# Fitting a minibinder to PqqD

This site on PqqD, a peptide chaperone of pyrroloquinoline quinone biosynthesis from Actinomadura, poses a mixed chemical problem. A binder must pair with an exposed strand and cover oily surfaces while accommodating nearby arginines.

Target sequence: MGDHPGRPGQGAGRAGLQVRRAVVAAGRGRARLRAEVNAAEWRPRIRRGIVLRWDGVRESDILLMPERVVVLNPQAGQILRLCDGTRTAADISTILAERFPNAPVATEVPTFLRRIQDQGWFA

Starting 66-residue binder: QISLARFGREIRIDVEQIRQLASGSGSSPPRRLLETFRRAWRRYREDDDSEEFEQAMLQILDIIAQ

In silico complex, binder last:
Amino acid sequence: MGDHPGRPGQGAGRAGLQVRRAVVAAGRGRARLRAEVNAAEWRPRIRRGIVLRWDGVRESDILLMPERVVVLNPQAGQILRLCDGTRTAADISTILAERFPNAPVATEVPTFLRRIQDQGWFA
Amino acid sequence: QISLARFGREIRIDVEQIRQLASGSGSSPPRRLLETFRRAWRRYREDDDSEEFEQAMLQILDIIAQ
């Protein structure tokens, strides 16, 4: 049993790297390469059950969820409006670099996308 | 938790808080808002039609956030 079932978003922790080194050496190499390929091909999409919309009262984009609302800062709103499943992180960064040439987009976009992924708000 | 300054501010929606705020004078509007929210959420889940859910959530937000 060399493969894990495809549960998305549940990354292998560092503990797997240290404790099972000999047992999963071949699997770890493929898992690492696969993770790098998936990150380049990943096209984030806001999950079902979360609605992104403009809120004129707060002059902000907001995320509506069953138990919370997130009032977004302008950069987060700009990023999330591009997260409809059609764009990779690189695509998003390219678009935003043109719109905001002085922003550190190359580092901020991937970091932001990972935070939203960790929250469970992408599909 | 530390501020979420990187993407914004989170406002939690507490159903009991909504019930208490809207029922200060014994009115029935809080029950109807909660029933509307439950129906809207079910419609969104089942039919992927979020319009009623969005409107209900905005009404709730206006009640609990100034």

Nothing here has been made or tested: structures and binding outcomes are all computed. Each mutant is built from the incumbent, the best design so far, and compared with it. Residues belong to the binder unless marked as the target's.

## The pairing strand and first helix

Q: What does I11V do in the second strand?

A: The mutant ranks worse and is dropped. Valine is one carbon smaller but keeps Ile11's backbone hydrogen bond to target Val69, so the contacts do not explain the loss.

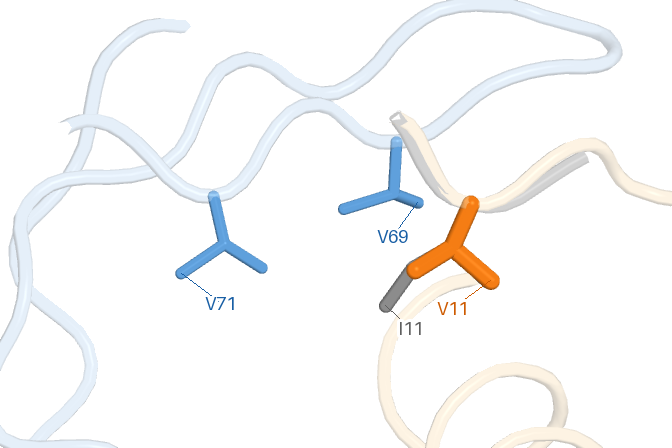
I11V is shown near target Val69 and Val71, with the old side chain gray, the new one orange and target residues blue. In every panel, a dashed line is a polar contact in that particular model; the text goes by what most predictions agree on, which may be fewer bonds.

Q: How does V15R fare in the first helix?

A: It ranks better and becomes the incumbent. Neither residue touches the target consistently. Arginine generally suits helices better than valine, so the benefit may lie within the binder.

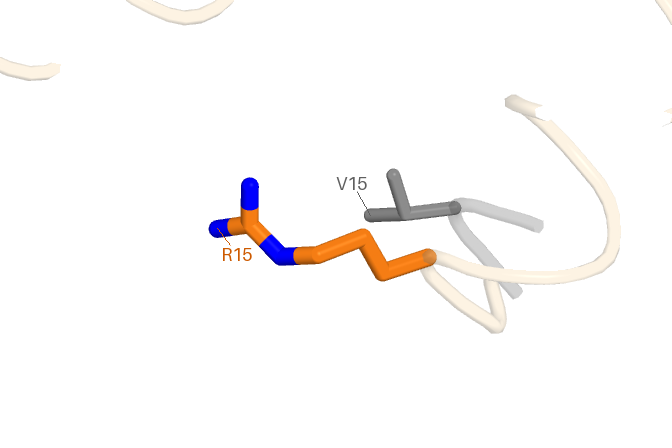
V15R is shown with no target residue close enough to draw.

## The loop at position 7 and the third helix

Q: What follows from F7D+E54I?

A: The predicted effect is strongly negative, and the model cannot place the binder reliably. Loop residue Phe7 normally nestles against target Phe112, Arg115, Ile116, Gln119 and Trp121, a largely oily pocket ill suited to aspartate. In the third helix, isoleucine cannot reproduce Glu54's salt bridge to target Arg53. Either change could be responsible.

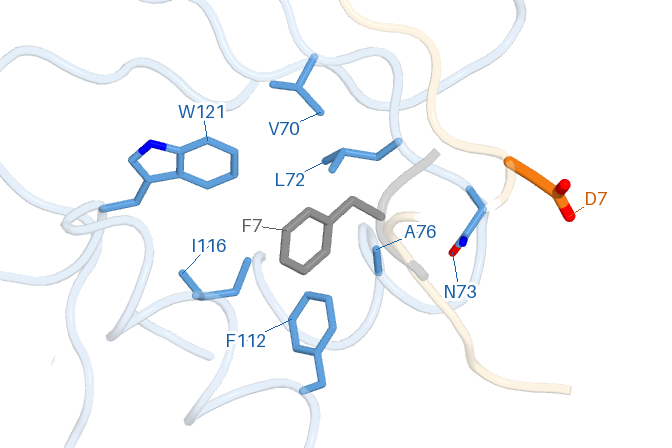
F7D is overlaid on the incumbent's pose near target Phe112, Ile116 and Trp121.

Q: And F7I+F53Y?

A: This mutant is expected to be a weaker binder. Ile7 keeps the backbone bond to target Asn73 but reaches only Ile116 and Trp121 in the target's pocket. In the third helix, Tyr53 retains target Val51 while losing target Leu64, Met65 and Pro66. Reduced nonpolar packing at either site plausibly contributes.

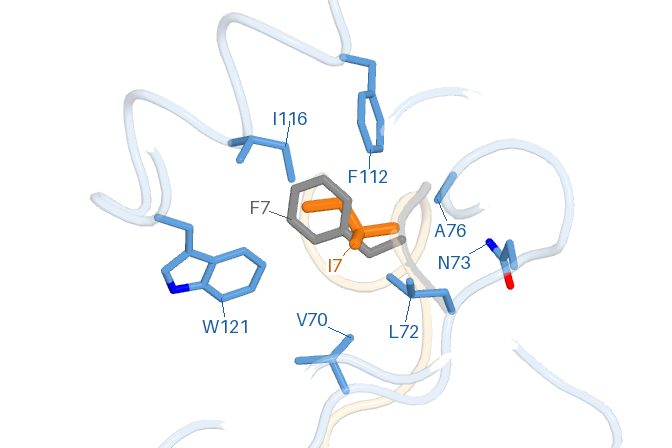
F7I is shown near target Asn73, Phe112, Ile116 and Trp121.

Q: How does F7Q+R9Y+I11W+L58Q compare?

A: It is far less likely to bind, by the model, and its placement is uncertain. Polar glutamines replace Phe7 in the pocket and Leu58 against target Arg53, while bulky rings enter the strand that pairs with target Val69 and Val71. No single cause can be separated out.

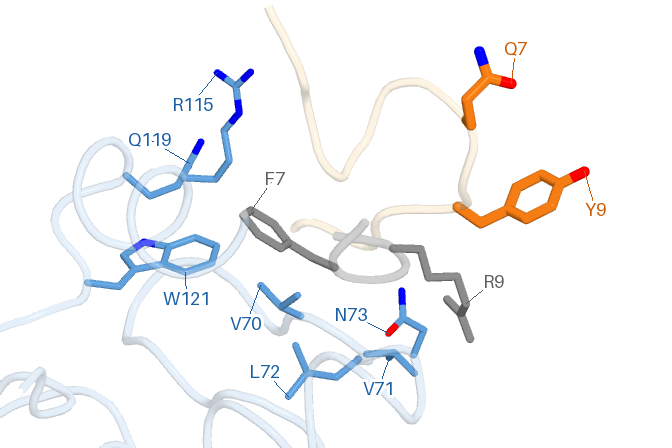
F7Q+R9Y is overlaid on the incumbent's pose near target Val71, Asn73 and Trp121.

Q: What about G8E+L61P?

A: The pair is expected to hurt badly, leaving no dependable binding geometry. Gly8, at the start of the pairing strand, skims target Val71, Leu72 and Asn73, where glutamate may lack room. Proline could disrupt the third helix, where Leu61 rests on target Arg58 and Val69.

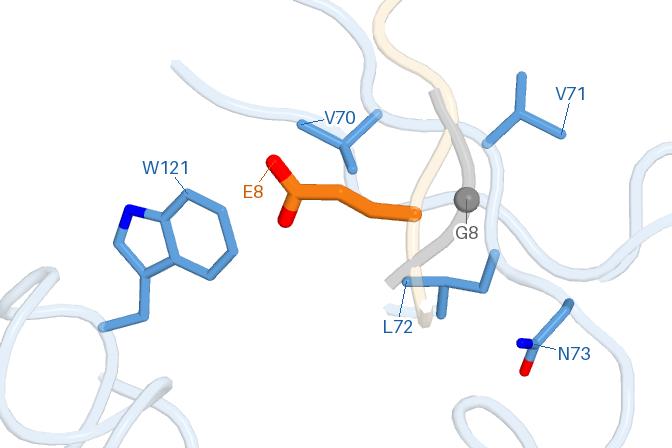
G8E is shown near target Val71, Leu72 and Asn73.

## The strand and helical face together

Q: What is the result of R12F+Y44W?

A: The mutant ranks far worse. On the strand, Phe12 replaces a like-charge encounter with packing against target Arg68, which looks favorable. In the second helix, however, Trp44 loses tyrosine's hydrogen bonds to target Arg48 and Gly49 and trades target Val51 for Pro66. Phe53 also loses target Val51, suggesting that the larger ring disturbs the helical face.

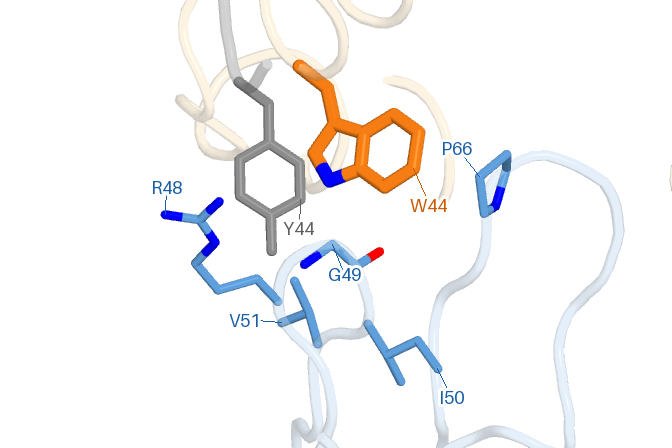
Y44W is shown near target Arg48, Gly49, Val51 and Pro66.

Q: How does I11V+R12E+D48G+I60L perform?

A: Its predicted effect is strongly negative. Glu12 only grazes target Glu67 and Arg68, gaining no salt bridge, and loop residue Gly48 gives up aspartate's salt bridge to target Arg48. Val11 keeps its backbone bond but has already ranked worse alone. Position 60, in the third helix, stays clear of the target.

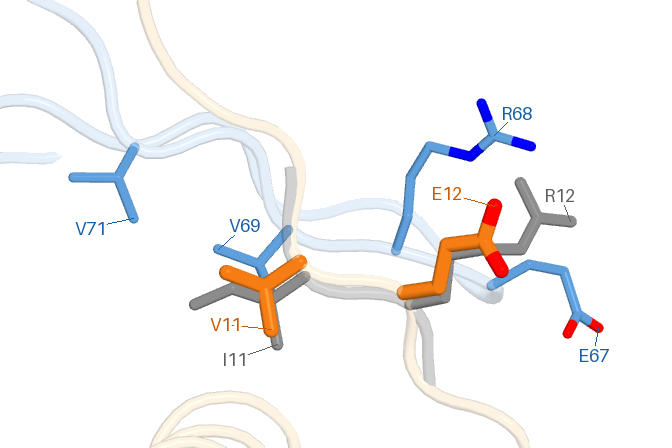
I11V+R12E is shown near target Glu67, Arg68, Val69 and Val71.

Q: Where does A5T+I11V+M57R+L58I rank?

A: Far worse, with no convincing docked arrangement. Arg57 puts charge where the third helix's methionine covers target Leu64, and branched Ile58 may fit against target Arg53 less well than leucine. These are only candidate causes, since I11V is also present, along with a change at the noncontacting Ala5 in the first strand.

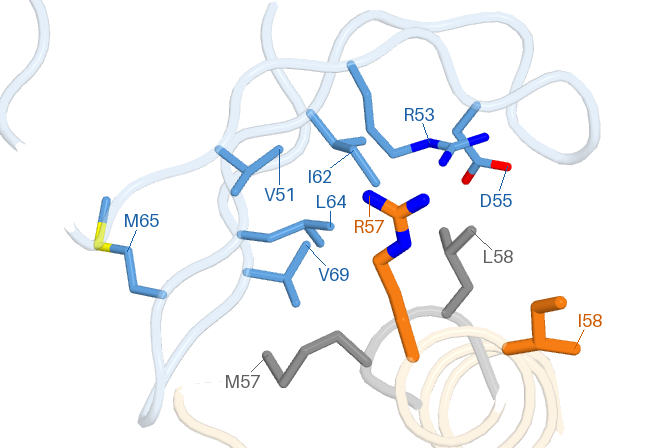
M57R+L58I is overlaid on the incumbent's pose near target Arg53, Leu64 and Met65.

Q: What happens with G8M+R9Y+S50I+L58E?

A: A much weaker binder is expected, and the model settles on no trustworthy complex. Met8 and Tyr9 may crowd the pairing around target Val71. In the third helix, Ile50 replaces a serine that brushes target Val51, and Glu58 puts charge where leucine lies along target Arg53. Their separate effects are unknown.

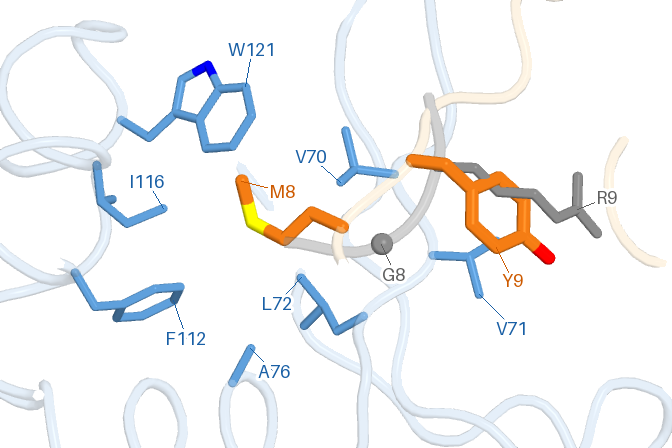
G8M+R9Y is shown near target Val70, Val71, Leu72 and Trp121.

Q: What does R6P+R9Q+R12F+Y44F do?

A: The mutant is more likely to bind, by the model, and becomes the incumbent. Pro6 loses a salt bridge to target Glu108 but keeps the loop's backbone bond to target Asn73. Gln9 and Phe12 remove positive charges near target Arg58 and Arg68, respectively, plausibly easing repulsion, and Phe12 packs against the latter.

Phe44 loses tyrosine's hydrogen bonds yet still covers target Gly49 and Val51. No change earns individual credit, but the shared R12F points suspicion at Trp44, and its fit, in the earlier pair.

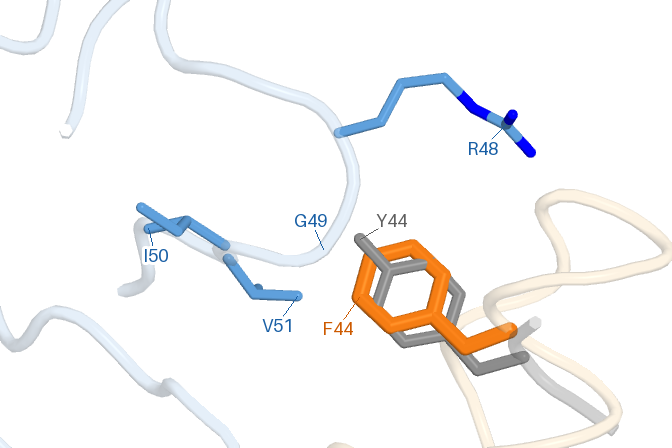
Y44F is shown near target Arg48, Gly49, Ile50 and Val51.

## The connecting loops and helix surfaces

Q: What is the effect of D14T, in the loop after the pairing strand?

A: It is expected to hurt considerably. Neither side chain has a lasting target contact, but neighboring Ile13 loses its packing against target Arg68. Aspartate may help shape this loop, an inference the contacts cannot confirm.

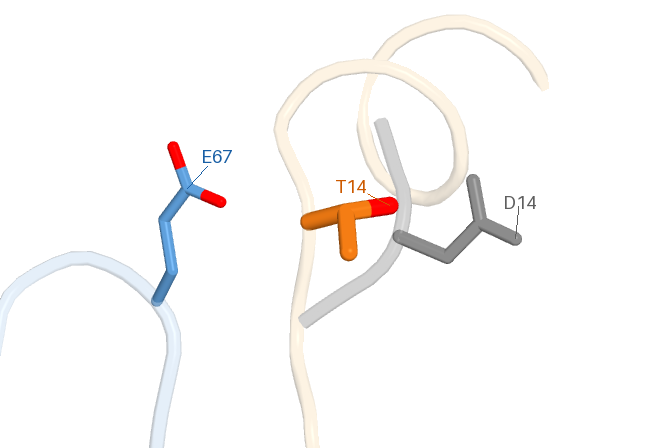
D14T is shown near target Glu67.

Q: How does A5T+F37M fare?

A: The predicted effect is positive, making this the incumbent. Thr5 stays off the target, and Met37 takes over phenylalanine's contact with target Pro66. Along the same helix, Trp41 gains a hydrogen bond to the backbone of target Gly49 and Phe44 reaches target Ile50, though Asp62 loses its salt bridge to target Arg58. Flexible methionine may let the helix settle, or threonine may steady the first strand.

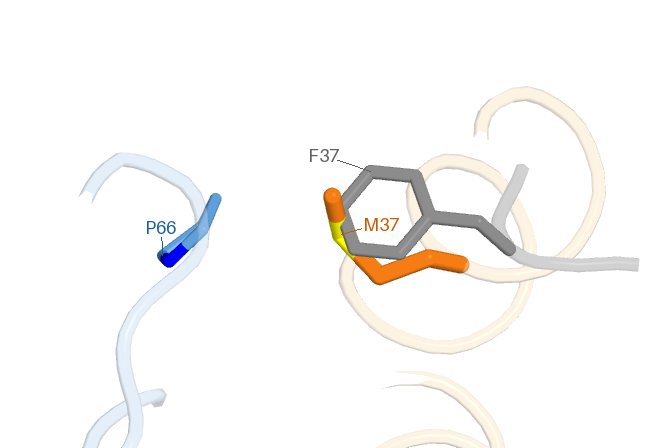
F37M is shown near target Pro66.

Q: What does R45I do in the second helix?

A: The mutant ranks about the same, so the incumbent stays. Both residues bond to target Arg48 through their backbone, which may explain the tolerance.

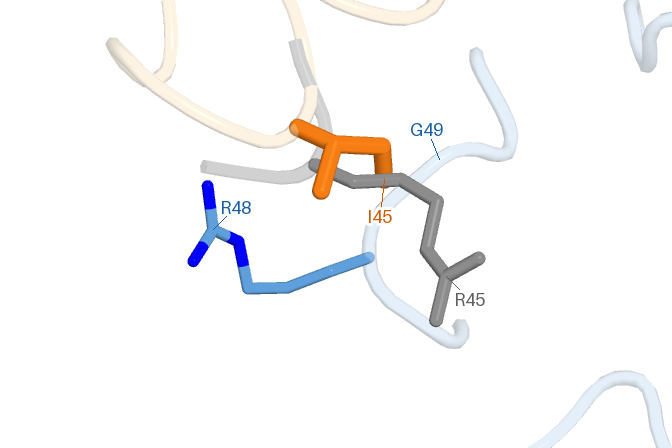
R45I is shown near target Arg48 and Gly49.

Q: What comes of I11V+D14T?

A: It ranks worse, as each change does alone on an earlier design. Val11 still pairs with target Val69, Thr14 makes no regular contact, and Asp62 even regains its salt bridge to target Arg58. The contacts leave this decline unexplained.

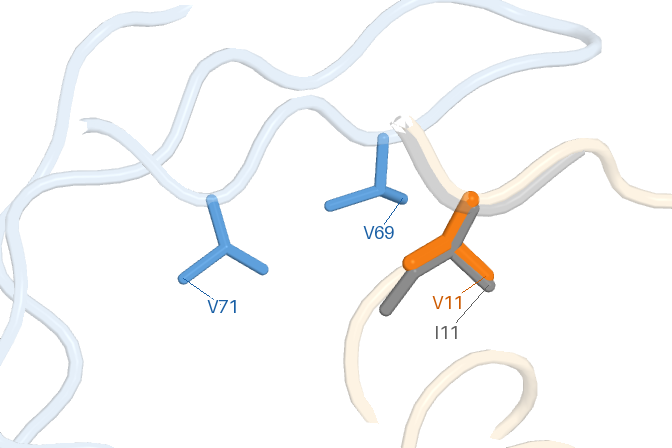
I11V is shown near target Val69 and Val71.

Q: How does D48W+M57W compare?

A: It is much less likely to bind, by the model, and has no reliable placement. Asp48 lies against target Arg48, and Met57 against target Leu64 and Met65. Tryptophan removes a complementary charge at the first site and may overfill the second.

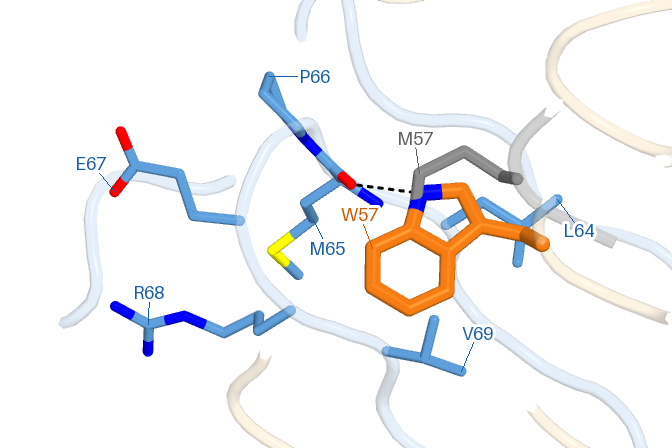
M57W is shown near target Leu64, Met65 and Pro66.

## The whole interface

The best design carries A5T+R6P+R9Q+R12F+V15R+F37M+Y44F. It ranks far better than the start, and its predicted interface is confident.

Final sequence: QISLTPFGQEIFIDREQIRQLASGSGSSPPRRLLETMRRAWRRFREDDDSEEFEQAMLQILDIIAQ

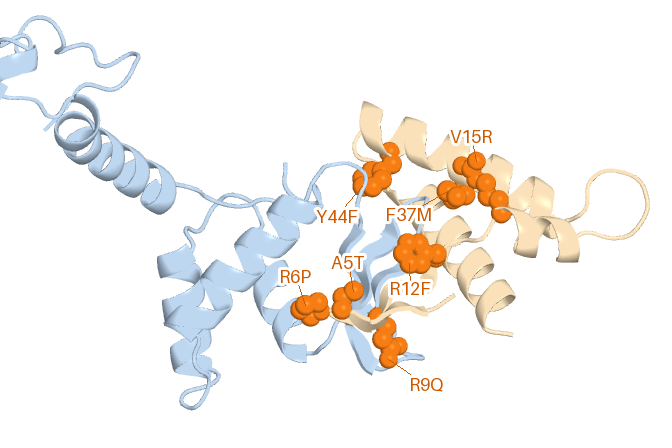
The final complex shows the target in pale blue, the binder in pale orange and the changed side chains as orange spheres.

The predictions favor a strand whose backbone at positions 7, 9, 11 and 13 pairs with target Asn73, Val71, Val69 and Glu67, with Phe7 filling the pocket around target Phe112, Ile116 and Trp121. Uncharged residues at 9 and 12 appear to suit the target's arginines, while Glu10 and Glu54 form salt bridges to target Arg68 and Arg53.

On the helices, the favored design places nonpolar Met37, Trp41, Phe44, Phe53 and Met57 over the target's Gly49–Val51 and Leu64–Pro66 stretches, with Leu58 and Leu61 alongside and Asp48 against target Arg48. Arginine is preferred to valine at 15.

The clearest changes to avoid are I11V and D14T. With less certainty, because they come in combinations, the predictions also discourage smaller or polar residues at 7, larger ones at 8, charge at 57, proline at 61 and tryptophan at 44, 48 or 57.